# Tuning an antibody against SdhE, round by round

The target is the FAD assembly factor SdhE from Suttonella, or possibly one domain of it: MNPRLKWLCRRGMKELDLLMESYLQQDYPQASKARQVAFEKLLGYQDPLILDLLFGRERDADAEVQALIDILHDYQVAKAGE

The starting binder is an antibody Fv: VH: EVQLVQSGGDLVQPGGSLRLSCAVSGFTGSAPLMTWVRQAPGRGLEWVSLIFIFNIIFYADSVKGRFTISRDNSKNTLYLQMNSLRVEDTAVYYCARGQRTDKGRYVPAYWGQGTLVTVSS VL: DIQMTQSPSALSASVGDRVTITCQASQDIRDLLNWYQQKPGKAPKLLIYDADSLETGVPSRFSGGGSGTDFTFTISSLQPEDIATYYCHQTRSTPQTFGQGTKVELK

Antibody residues carry H: for the heavy chain or L: for the light chain, and target residues have no prefix. Numbering runs sequentially along each chain. All structures and binding effects here are predicted by computation, and none is measured at the bench.

The site spans helices and loops. In the starting design, CDR-H2 covers a largely nonpolar surface that includes L19, L51, L54 and F55, while CDR-H3 reaches D70 and H73. The light chain faces the charged residues D52, R57 and E58. Each round begins from the best design so far and is judged against it.

## Round 1

Together, H:L50Y, H:R105G and L:L32I rank far worse and are dropped. Originally H:L50 rests against F55, H:R105 hydrogen-bonds to the G56 backbone, and L:L32 lies along R57. The variant has no reliable modelled position on the target, so the cause remains open.

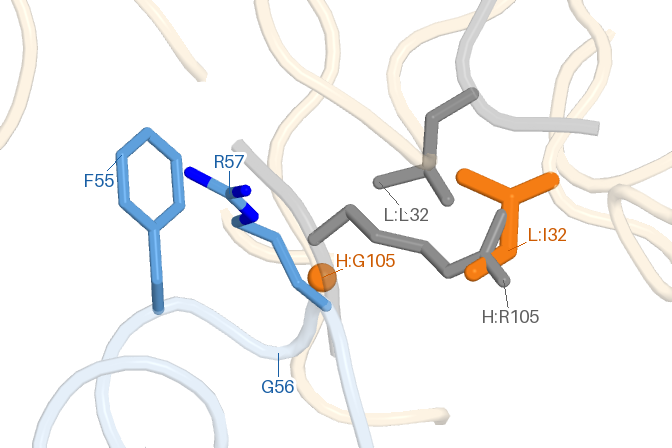
H:R105G and L:L32I near F55, G56 and R57, with old side chains in gray, new ones in orange and target residues in blue. In every panel, a dashed line is a polar contact in that particular model; the description keeps to bonds found in a majority of the models.

## Round 2

The changes H:I53V, H:N55S, H:R100Y and H:G104I come out far behind in the prediction. Beforehand, H:I53 touches H73 and Q76, H:R100 forms a salt bridge with D70, and the other two only graze the target. Tyrosine cannot keep that charge pair, a plausible cost, but the new complex is too uncertain to interpret.

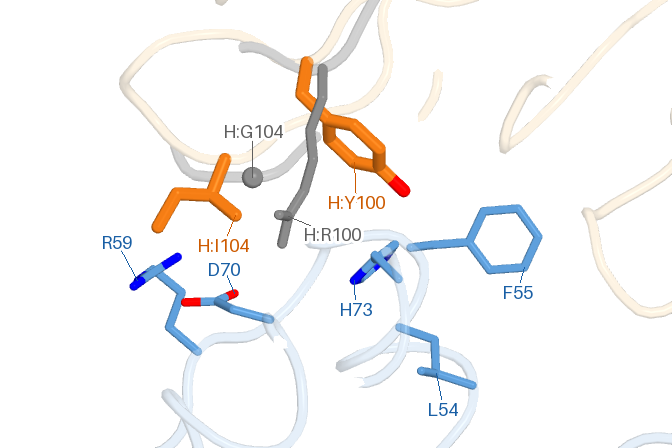
H:R100Y and H:G104I, overlaid on the earlier design's pose, near F55, R59, D70 and H73.

## Round 3

With H:F52L, H:I53L, H:I56L and L:T94N, the antibody is far less likely to bind, by the model. The three original CDR-H2 residues contact a stretch including M13, L54, F55 and H73, while L:T94 hardly reaches R57. Leucine keeps CDR-H2 hydrophobic, so shape may matter, though the variant cannot be placed with confidence. The starting design stays.

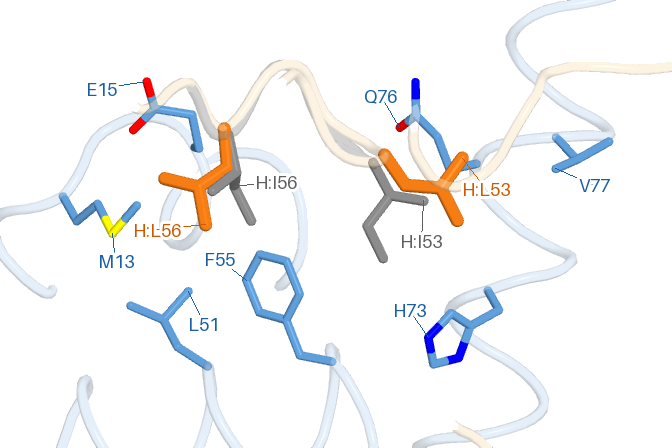
H:I56L and H:I53L, superimposed on the earlier pose, with M13, E15, L51, F55, H73 and Q76.

## Round 4

L:Q96E outperforms the starting design in silico and is carried forward. In CDR-L3, the glutamine only brushes R57, whereas the glutamate forms a salt bridge with it. The two side chains are nearly the same size, so the added negative charge probably explains the gain. Elsewhere, H:S30 meets A80 and H:R105 loses its packing against G56.

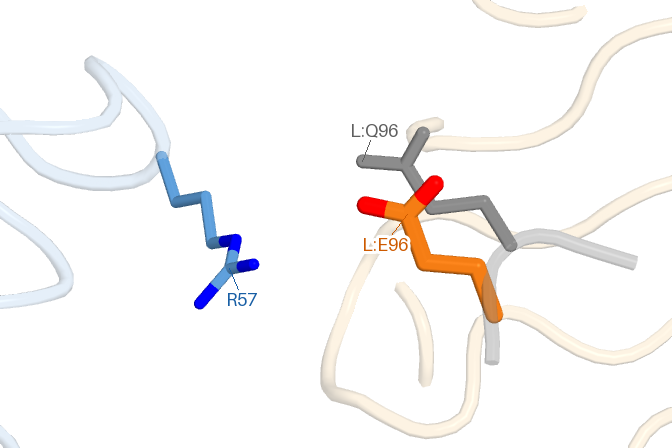
L:Q96E beside R57.

## Round 5

H:P32K ranks better and joins the best design so far. This CDR-H1 position trades proline's contact with V77 for lysine's contact with H73. H:F54 now meets V77, while H:I53 and H:F54 leave Q76 and H:S30 leaves A80. The benefit could come from lysine's reach, its charge near acidic D74, or a backbone freed from proline's ring.

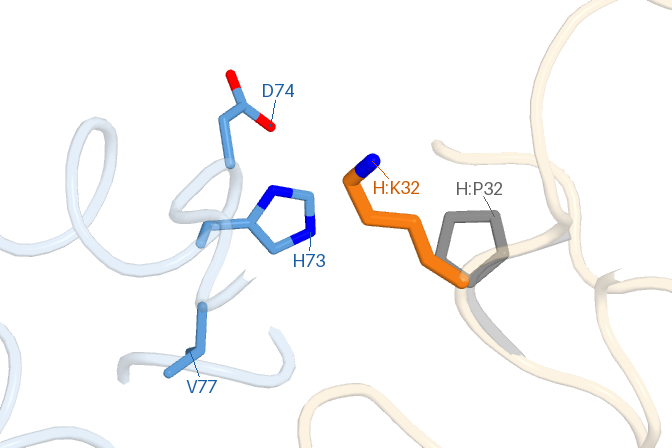
H:P32K with H73, D74 and V77.

## Round 6

On its own, H:F52L underperforms by a wide margin in silico. The phenylalanine in CDR-H2 sits against L54 and F55, and with leucine the model finds no dependable arrangement. A broad, flat ring appears to supply something that a smaller branched chain cannot. This change may also account for much of the loss in round 3.

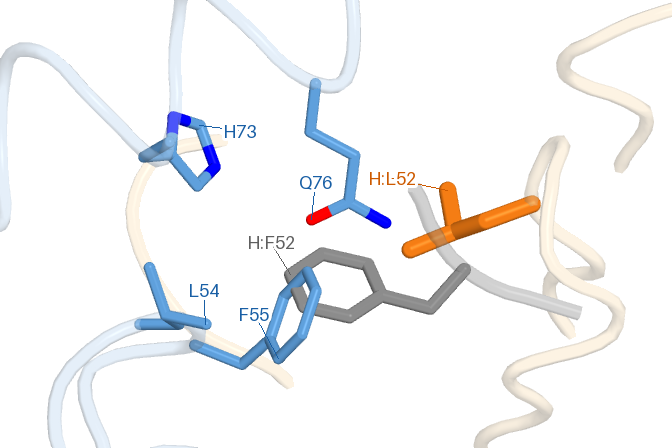
H:F52L near L54, F55, H73 and Q76.

## Round 7

Combining H:L50I, H:F54M, H:F58R and L:L32H puts the design far behind in the prediction. H:L50 and H:F58 normally flank F55, H:F54 lies among L19, Y75 and V77, and L:L32 touches R57. Removing two rings and putting a charge beside F55 may spoil the nonpolar fit, but there is no trustworthy structure to check.

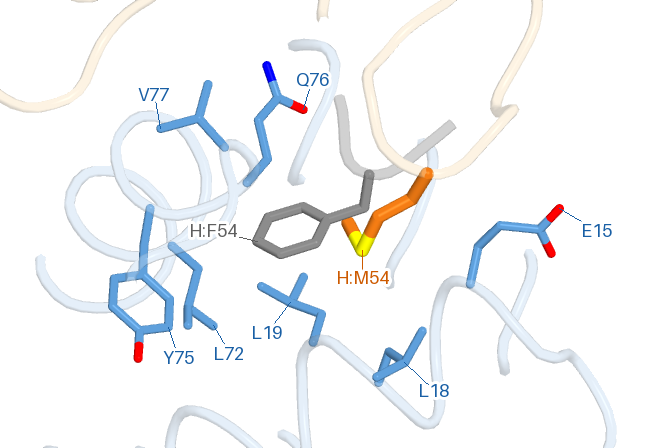
H:F54M amid L18, L19, L72, Y75 and V77.

## Round 8

A variant carrying H:F52Y, H:F58A and L:T91R ranks far worse. Both original phenylalanines contact F55, and the backbone of L:T91 hydrogen-bonds to R57. The new contacts are uncertain. An extra hydroxyl, a gap left by alanine and a positive charge near R57 are all possible causes.

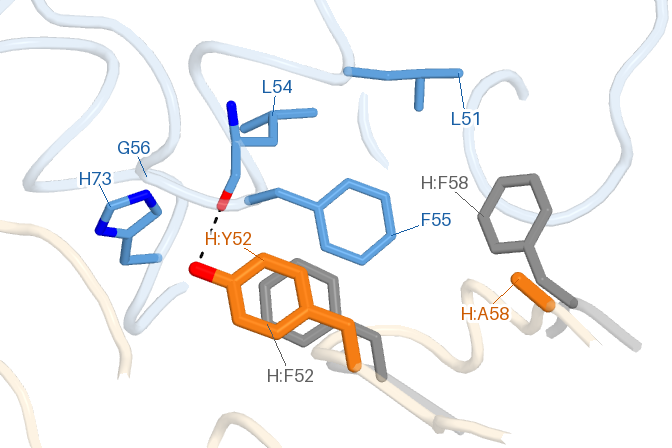
H:F52Y and H:F58A around L51, L54, F55 and H73.

## Round 9

H:K32T, H:F54M, H:R100H and L:R30Y make binding far less likely, by the model. H:T32 and H:H100 scarcely reach H73, which their predecessors lay against, and the salt bridge to D70 disappears. In CDR-L1, L:Y30 replaces the salt bridge to E58 with a hydrogen bond and loses the bond to the R57 backbone. H:M54 keeps L19 and V77 but exchanges Y75 for L18. The lost charge pairs are a reasonable suspect, though no change is isolated.

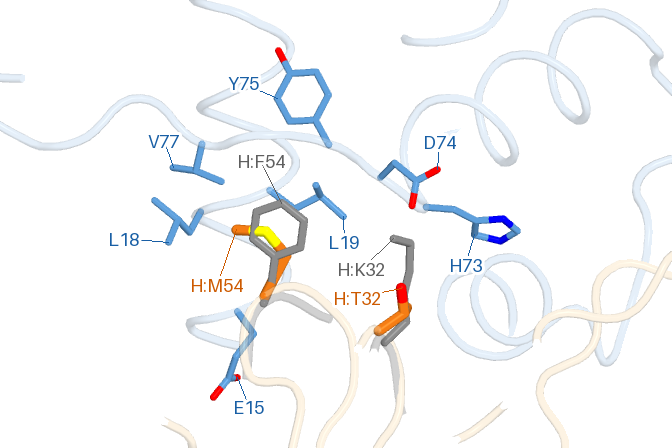
H:F54M and H:K32T with L18, L19, H73, D74, Y75 and V77.

## Round 10

The set H:I53E, H:F54W, H:F58I and H:R100Q heavily underperforms in silico. It puts a charge where H:I53 meets H73, enlarges the ring beside L19, removes a ring from F55 and neutralizes the partner of D70. Any of these might hurt, and the modelled complex is too doubtful to tell them apart.

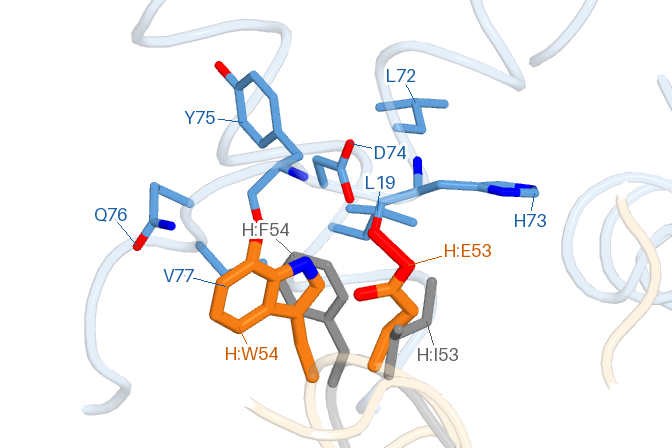
H:F54W and H:I53E near L19, H73, D74, Y75 and V77.

## Round 11

H:N55D, H:F58Y, H:Y106F and L:R30K come out ahead in the prediction, and all four are kept. H:D55 still only skims E15, H:Y58 stays on F55, and L:K30 preserves the bonds to E58 and the R57 backbone. In CDR-H3, H:F106 gives up a hydrogen bond to H73 but now lies against both H73 and F55.

Meanwhile, L:E96 loses its salt bridge to R57, and L:R92 regains a backbone hydrogen bond to that residue, bringing like charges close. These conservative changes retain the rings and the positive charge, which may be why they are tolerated, but none can claim the gain alone.

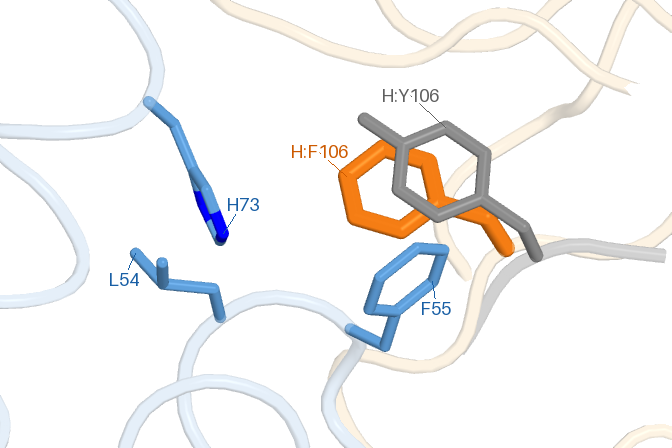
H:Y106F beside L54, F55 and H73.

## Round 12

The single change H:F52Y ranks far worse. Tyrosine keeps the contacts with L54 and F55 and adds hydrogen bonds to H73 and the L54 backbone, while H:F106 comes away from F55. Burying a hydroxyl may cost more in lost water contacts or crowding than those bonds repay. Taken with round 6, this suggests a position that needs a ring without a polar tip.

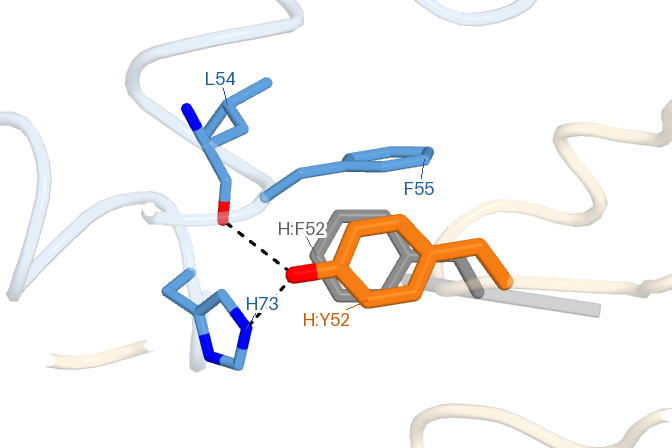
H:F52Y with L54, F55 and H73.

## Round 13

L:T91I comes out about level in the prediction and is not adopted. The backbone hydrogen bond from this CDR-L3 residue to R57 fades to a glancing contact, and H:F106 leaves F55. Apparently neither interaction is essential here.

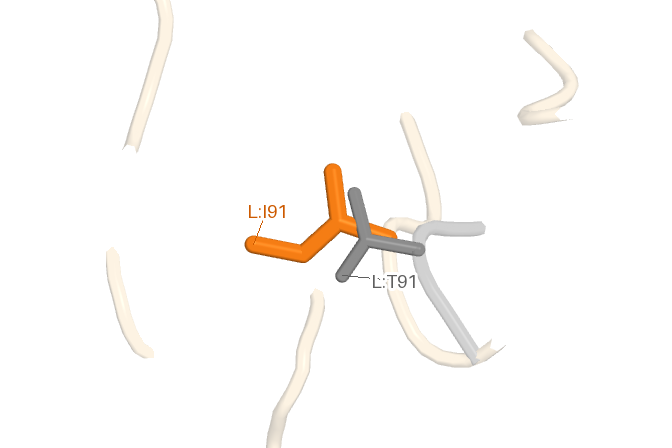
L:T91I, with no target residue near enough to draw.

## Round 14

With H:S30W, H:L33D, L:T91H and L:S93K, the design underperforms in silico. H:W30 gains a fuller contact with Q76, but H:D33 in CDR-H1 largely loses the leucine's hold on F55. L:H91 gives up the hydrogen bond to R57, and L:K93 finds no lasting partner where serine grazed R57. Aspartate beside a nonpolar ring is a likely liability, though it is not tested alone.

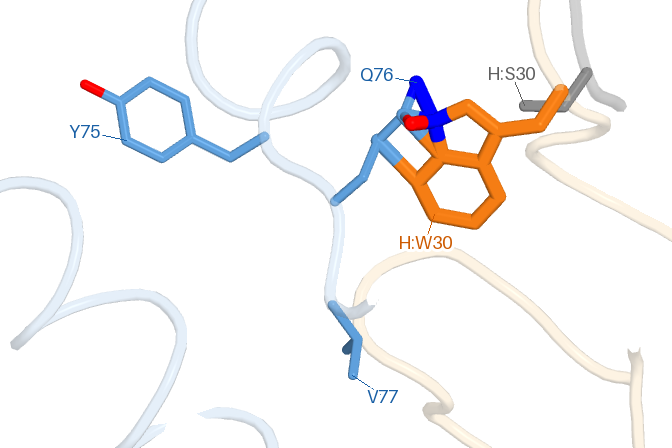
H:S30W near Y75, Q76 and V77.

## Round 15

H:R105A ranks about the same, so the arginine stays. Alanine loses the hydrogen bond to the G56 backbone and only brushes F55 and G56. This CDR-H3 contact seems to contribute little, perhaps because holding a flexible arginine still offsets the bond.

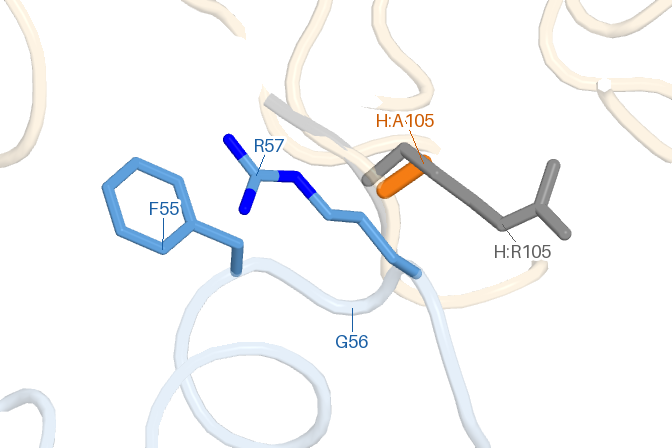
H:R105A beside F55, G56 and R57.

## Round 16

H:L33I, H:L50F, H:F54R and H:I56F leave the antibody far less likely to bind, by the model. H:I33 and H:F50 both lose the contact with F55. H:R54 keeps L19 and hydrogen-bonds to the Y75 backbone but lets go of L18, Q76 and V77, while H:F56 retains the isoleucine's partners. Thinner nonpolar packing probably underlies the loss.

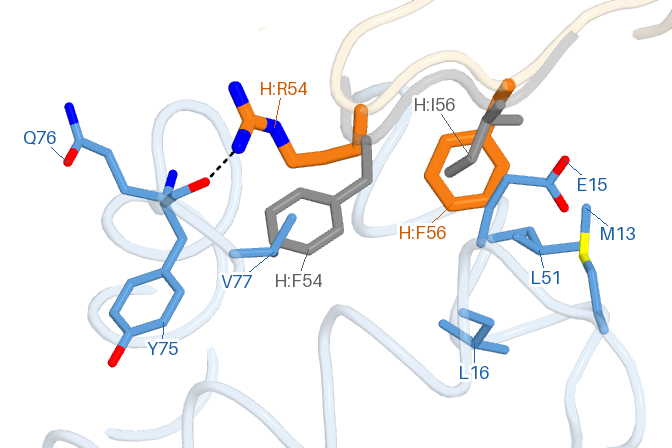
H:F54R and H:I56F among M13, E15, L51, Y75, Q76 and V77.

## Round 17

The combination of H:G29S, H:F106S and L:T91I ranks better and is kept. H:S29 in CDR-H1, like the glycine, has no stable target contact. H:S106 withdraws to the fringe of F55 and H73, and L:I91 loses the hydrogen bond to R57. Elsewhere H:F52 gains H73, H:I53 gains L54, and H:K32 loses a salt bridge with D74.

A small H:S106 may let CDR-H2 settle closer, but the contacts do not clearly explain the gain. Since L:T91I alone is neutral, the heavy-chain changes or the combination are probably responsible.

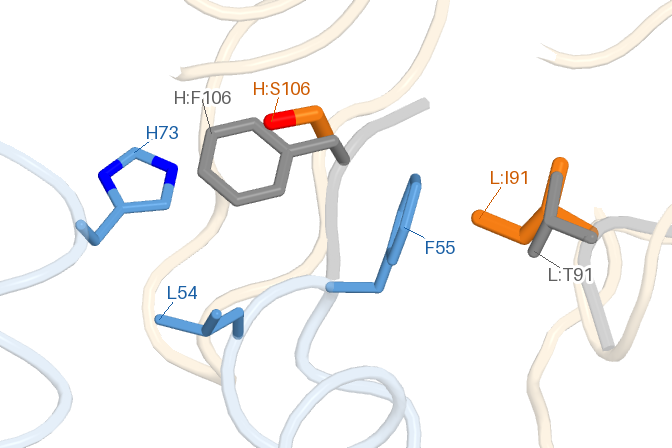
H:F106S and L:T91I, shown with L54, F55 and H73.

## The resulting design

The best design overall comes from round 17: VH: EVQLVQSGGDLVQPGGSLRLSCAVSGFTSSAKLMTWVRQAPGRGLEWVSLIFIFDIIYYADSVKGRFTISRDNSKNTLYLQMNSLRVEDTAVYYCARGQRTDKGRSVPAYWGQGTLVTVSS VL: DIQMTQSPSALSASVGDRVTITCQASQDIKDLLNWYQQKPGKAPKLLIYDADSLETGVPSRFSGGGSGTDFTFTISSLQPEDIATYYCHQIRSTPETFGQGTKVELK

It ranks far better than the start, and its interface is predicted with confidence. It carries H:G29S, H:P32K, H:N55D, H:F58Y, H:Y106S, L:R30K, L:T91I and L:Q96E.

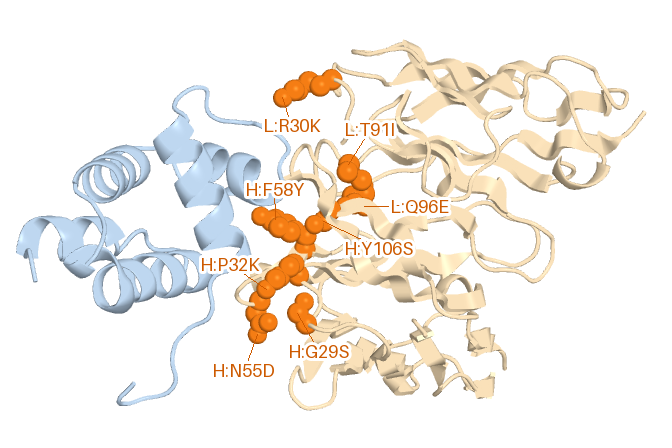
The final complex, with SdhE in pale blue, the antibody in pale orange and the side chains that differ from the start as orange spheres.

## What SdhE wants from a binder

The predictions favor a close nonpolar fit around F55, built from H:L33, H:L50, H:F52, H:I56 and an aromatic ring at H:58. The clearest preference is phenylalanine at H:52, where leucine and tyrosine each rank far worse. H:I53 extends the fit to L54 and H73, and H:F54 to L18, L19, Y75 and V77, although both are tested only in combinations.

Around this core, the favored designs match the target's charges, with H:R100 at D70, H:K32 beside H73 and D74, lysine or arginine at L:30 for E58, and L:R92 at D52 and E58. Glutamate at L:96 helps when introduced, though its salt bridge to R57 does not persist.

There is more freedom at H:105, H:106 and L:91, where contacts can be lost without an evident penalty. The predictions argue against placing charges on the nonpolar patch, removing the positive partners of D70 and E58, reshaping several core residues at once, or adding a hydroxyl at H:52 for the sake of hydrogen bonds.